# Designing a minibinder for a DNA alkylation repair protein

The target is a DNA alkylation repair protein from Bacillota.

Target sequence: MKIHEVMTELELMGTEQTRKIYRNHGCKGPLFGVKIGDLKKLVKKIKKDHELGLELFKTGNYDAMYLAHYIVEPKKMTKALLDEWLFATTGYMINEYAVSNVAAESSVALPCIHDWIKAEGEDNGYKRAAAYSTYANYISVTPNEQLDMDEIRQLINHIKENIHDEENRVRYTMNNFVISVGAYIPTLSEEAIAIAEEIGKVNVYMGKTSCKVPVASESIMKIKDMGRLGKKRKKVIC

Starting minibinder sequence: SDESLEELFEKLAKAPPSDKEEAKKVIDEIMEDFNPGRIFFELHLFLEQLRDEGRGKEEEKVKKLMSKVM

Structure prediction before any mutation:
């Protein structure tokens, strides 16, 4: 499909109800308001088309940018291009999900994480949020013998000391990182639960929505009680 | 599976109350394919969509089914 054909289909699928929901979740840029399930209908038709994905992201349209992350080839993404995508974010569904999911499956996942996590100041909170989201996803698909356990342990201790003083969305993705460590790395699960219990409830402004923030210790313990500790995913982008 | 969380949650919303084995299969697929934080986020997005569509009974069904694993 060509870029204009895809944009026409996105517009036809858009609804006022979904536009309102996405605005309440903090989308600040142009959008049609397409449900993720309806985007996946286009994904089944397009499958993979890396160049079309790059064109879609460049439109700055919220639905097109989210669609782009399904159809690009993550192994063809560069650090520079992922930095560009991160900078262009217009809401947390873009930097914390679309960009982070592609980064986690790319050959530059660790370079992205290590750079973005060091970004300082209030204005760079979106980069730190993406770093923790990317790392949480990277852990979920990477065999434990390939993970830097010392770094991961240092990060959950850093989160323990700093999460309640962080920027709003960084608090959310830090909390998810603790959950991911406890869920996917059994040798760190008890340590992650202990840290999550010390953290307690994480306050995040979720907008004019009914969304809640998971209590990390409860989330890890439910996964443990299901017998699913250490059960890796096959892919991040789904 | 190539199914989105929204498609899987729709299966839960529309599952017959008597078909507990189907609901369990869908929940197992959700828990296998997605990380917990993403499940939690997209569940609440989906519940909000159901509410806005006037599908309150399906909203309560999905909420109840997922509360067992969330």

Every structure and outcome here comes from a computer prediction, and none has been checked by experiment.

1. Is E48R predicted to improve recognition of the target? E48, in the binder's third helix, hydrogen-bonds to the target's H25 and rests against T209. No, predicted recognition worsens. The arginine lies against the target's I21 and brings its positive charge close to K20. The longer side chain may fit poorly here, with repulsion a possible added cost. The starting design remains the parent sequence.

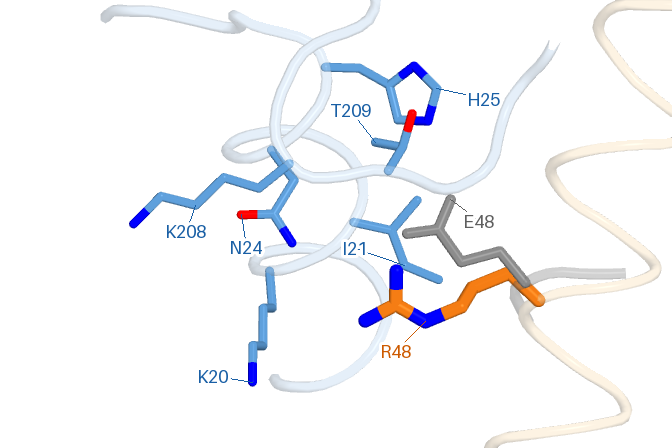
E48R near the target's K20, I21, H25 and T209, with the old side chain in gray, the new one in orange and target residues in blue. In every panel, a dashed line is a polar contact in that particular model; the description keeps to bonds found in a majority of the models.

2. Does F40S+H44E make this a weaker binder in the model? Both positions are in the third helix, where F40 lies along the target's K212, V213 and P214, and H44 touches C211. No, predicted binding is about the same. S40 only grazes K212, while E44 keeps the contact with C211. Losing a large aromatic contact seems to cost little, although one change could be masking the other. The pair is not kept.

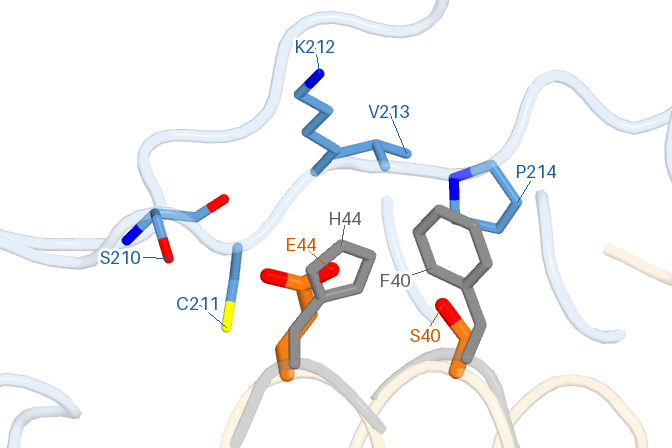
F40S+H44E beside the target's C211, K212, V213 and P214.

3. Weaker or stronger in the prediction: the binder with E6K? E6, in the first helix, sits against the target's K35 and G37 and hydrogen-bonds to the backbone of G37. Much weaker. The model cannot place this mutant reliably, so there are no new contacts to read. A plausible cause is the charge reversal, which would set a lysine next to the target's K35. The parent sequence keeps E6.

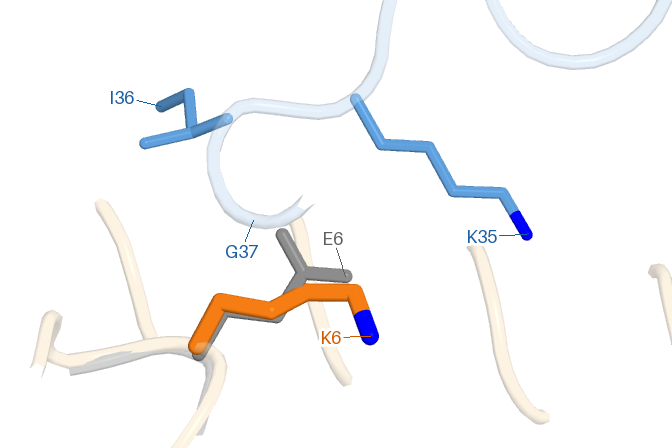
E6K with the target's K35, I36 and G37.

4. Does F41K confer better predicted recognition? F41, in the third helix, nestles against the target's Y92, M93 and Y97. No; predicted recognition is essentially unaffected. The lysine reaches the same residues, and its long hydrocarbon stem may stand in for the ring. The change is not carried forward.

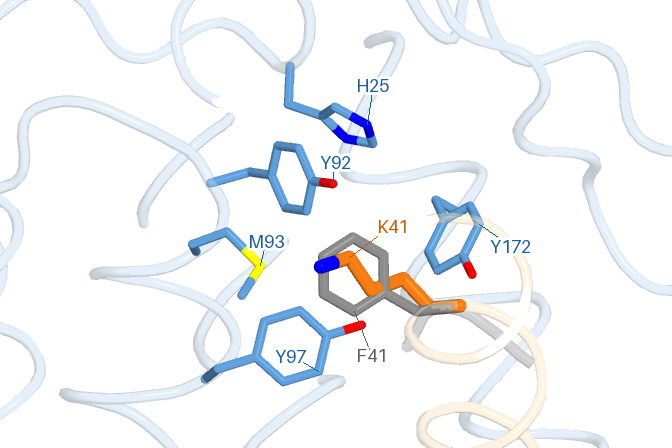
F41K among the target's Y92, M93 and Y97.

5. Is E48M expected to weaken the binder? It replaces the third-helix glutamate that hydrogen-bonds to the target's H25 and touches T209. Yes, predicted binding is far weaker. No dependable bound structure emerges. Methionine is neutral, so the repulsion suggested for arginine cannot be the whole story at this position. Both are long side chains that give up glutamate's interaction with H25, and they may take up room without a suitable contact in return. E48 stays in the parent sequence.

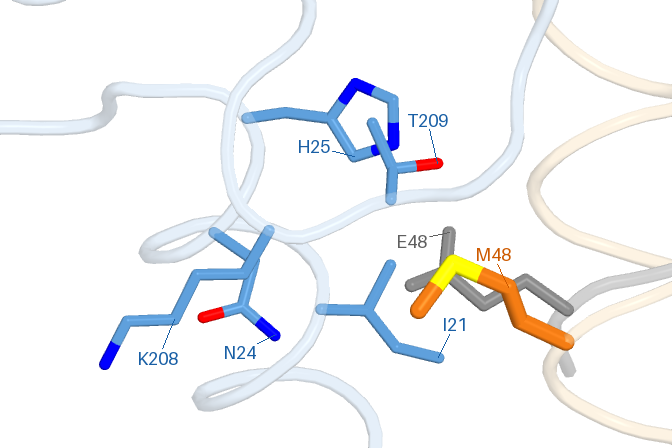
E48M near the target's I21, H25 and T209.

6. Weaker or stronger, as modelled: the binder with D52M? D52, farther along the third helix, only brushes the target's Q17 and I21. Much stronger. The methionine settles against Q17, K20 and I21. A short, charged aspartate makes little use of this surface, whereas a flexible nonpolar side chain can probably cover I21 and the hydrocarbon parts of its neighbors. This mutant becomes the parent sequence.

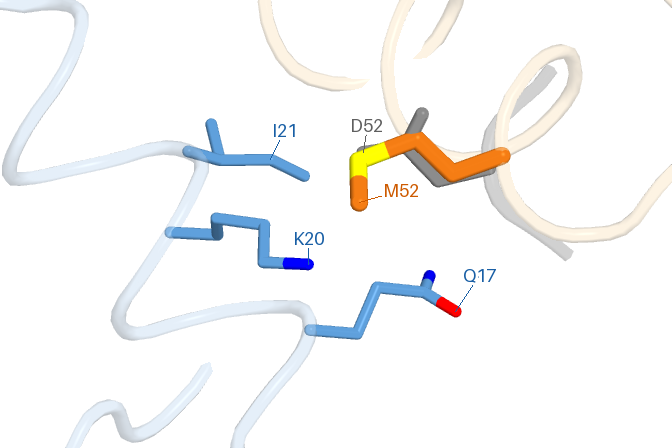
D52M against the target's Q17, K20 and I21.

7. Does L45V improve computed recognition of the target? L45, in the middle of the third helix, leans on the target's H25. No, computed recognition worsens. Valine makes only glancing contact with I21, H25 and C211, and elsewhere the binder's E32 loses a salt bridge to the target's R228. Valine is probably too short to fill the space, and it is also less comfortable in a helix than leucine. L45 is retained.

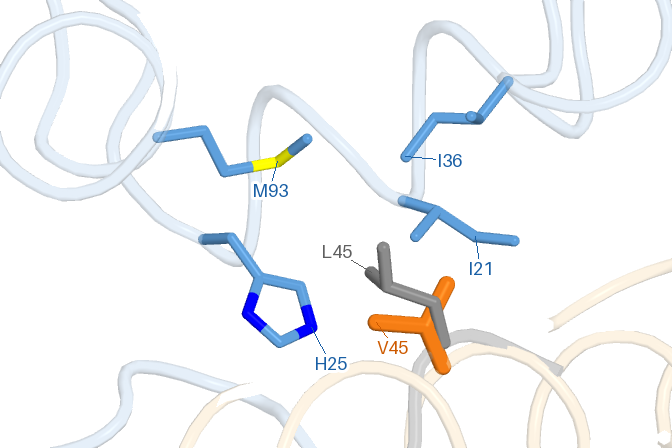
L45V near the target's I21 and H25.

8. Does G37A make the predicted binding weaker? The binder's G37, near the start of the third helix, has only faint contact with the target's Y97 and N176. No, predicted binding is stronger. The backbone of A37 hydrogen-bonds to Y97, and the binder's neighboring N35 and P36 pick up contacts with the target's Y184 and I179. Alanine favors a helix more than glycine does, so it may steady this turn while adding very little bulk. G37A joins D52M in the parent sequence.

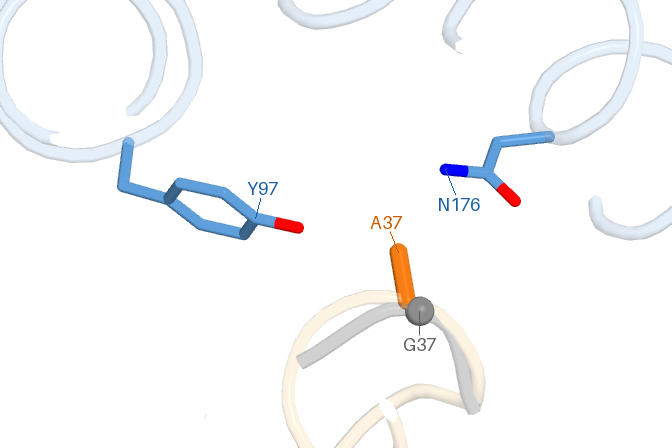
G37A beside the target's Y97 and N176.

9. Weaker or stronger by prediction: the binder with I27L? I27 sits in the second helix and has no consistent contact with the target. Neither. Leucine stays clear of the target too, and swapping similar nonpolar residues away from the interface probably alters little. The parent sequence stays as it is.

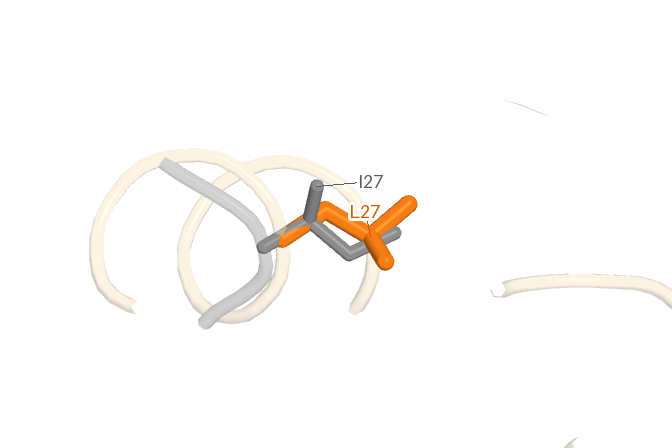
I27L, with no target residue near enough to draw.

10. Is recognition expected to improve with R38W? In the current parent sequence, R38 of the third helix hydrogen-bonds to the target's Y66. No, predicted recognition worsens. Tryptophan touches the target's Y97, S133, A136, N137 and N176, but the bond to Y66 is gone, as is the bond from the binder's A37 backbone to Y97. The rigid ring may disturb a polar arrangement that suits a flexible arginine, so touching more of the target does not help. The change is dropped.

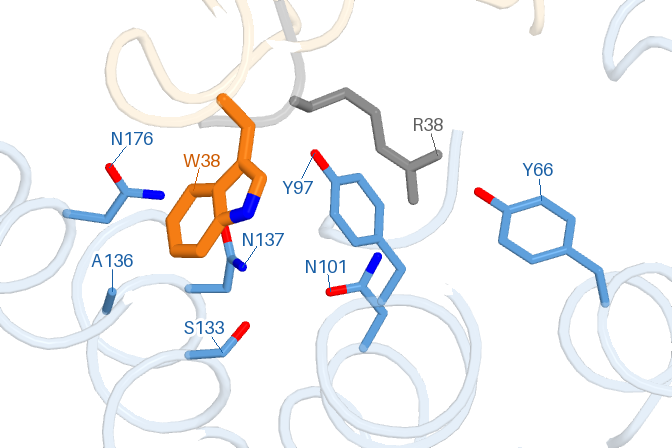
R38W among the target's Y66, Y97, S133, A136, N137 and N176.

11. Does E32I weaken the binder in the model? E32, late in the second helix, forms a salt bridge with the target's R228. Yes, predicted binding is much weaker. Isoleucine still touches R228 but cannot pair with its charge. The binder's adjacent M31 also loses its contact and backbone hydrogen bond with R228. The salt bridge probably helps hold the arginine against this end of the helix. E32 stays.

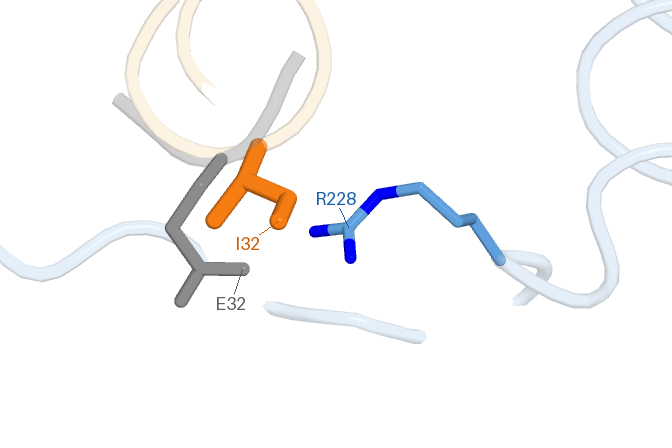
E32I next to the target's R228.

12. Weaker or stronger, as computed: the binder with S67A? S67, in the fourth helix, hydrogen-bonds through its backbone to the target's K222. Neither. Alanine makes the same bond, as one would expect when the side chain is not involved. The binder's M70 loses its own backbone bond to K222 at no clear cost. The change is not adopted.

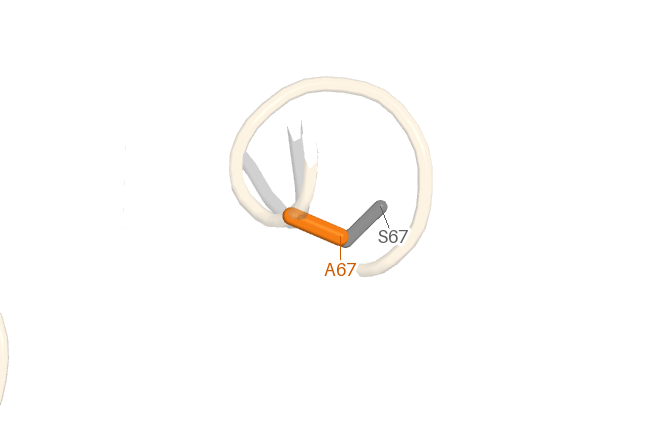
S67A, shown without target residues because none is close enough to draw.

13. Does H44I+E48S confer improved recognition in the prediction? These positions are a turn apart on the third helix, with H44 touching the target's C211, and E48 now touching I21 and H25 and hydrogen-bonding to the latter. Yes, predicted recognition improves. I44 lies against both T209 and C211, while S48 keeps only the contact with I21. Farther off, the binder's A37 gains contact and a backbone hydrogen bond with the target's Y172. Isoleucine may cover the target's loop better, and serine may leave room that arginine and methionine did not. Neither change is tested alone, so the credit belongs to the pair, but the bond to H25 is evidently dispensable in this setting. Both enter the parent sequence.

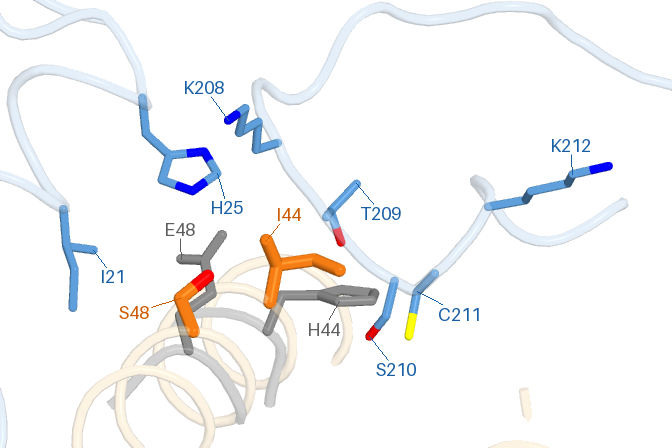
H44I+E48S near the target's I21, H25, T209 and C211.

14. Is the binder with V69I predicted to be weaker? V69, at the end of the fourth helix, rests on the target's M226. Yes, weaker in the model. Isoleucine touches M226 as well, so the local contact does not explain the drop. Elsewhere, the binder's D33 loses its backbone bond to the target's R233, and the binder's R38 comes close to that same positive residue. The extra bulk may shift how the binder sits. V69 is kept.

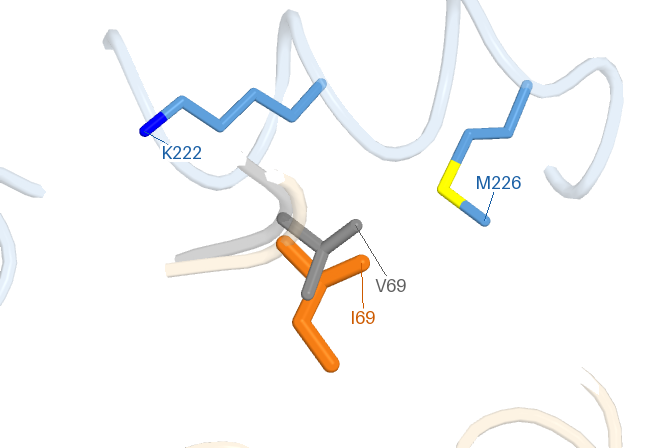
V69I beside the target's K222 and M226.

15. Weaker or stronger in the model: the binder with A37I? A37, early in the third helix, now fits against the target's Y172 and N176, and its backbone hydrogen-bonds to both of them and to Y97. Weaker. Isoleucine touches Y97, A136 and N176, but those backbone bonds disappear. With alanine outperforming both glycine and isoleucine, the site seems to have room for a methyl group, while a larger, branched side chain may hold the backbone away from its partners. The parent sequence keeps A37.

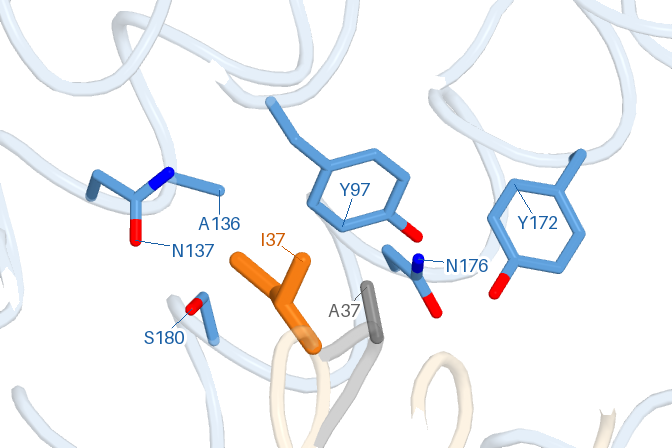
A37I among the target's Y97, A136, Y172 and N176.

The best design overall is mutant 13, which carries G37A+H44I+E48S+D52M. It is predicted to bind far better than the starting design, and the model is confident in its interface.

Final sequence: SDESLEELFEKLAKAPPSDKEEAKKVIDEIMEDFNPARIFFELILFLSQLRMEGRGKEEEKVKKLMSKVM

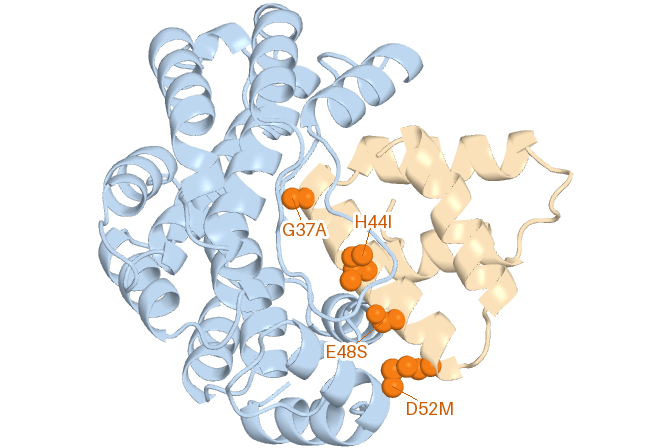
The final complex, with the target in pale blue, the binder in pale orange and the side chains that differ from the start as orange spheres.

So what does this target want from a binder? The predictions favor a helix, here the third, with a close polar fit at its start and nonpolar side chains farther along. Position 37 does best as alanine, with its backbone near the target's Y97, Y172 and N176, and position 38 favors an arginine that can hydrogen-bond to Y66. Position 45 prefers leucine's reach toward H25. Isoleucine at 44, against the target's T209 and C211, works together with a small serine at 48. The largest predicted gain comes from methionine at 52, covering the target's Q17, K20 and I21.

Outside that helix, the predictions favor glutamates at binder positions 6 and 32, paired with the target's K35 and R228, and valine at 69 against M226. The binder's F40 and F41 lie in the interface but appear more forgiving: lysine can replace F41, and serine can replace F40, at least alongside H44E. Conservative changes at 27 and 67 make little difference.

The changes to avoid, by these predictions, are reversing the charge at 6, removing it at 32, putting arginine or methionine at 48, shortening 45, and adding bulk at 37, 38 or 69.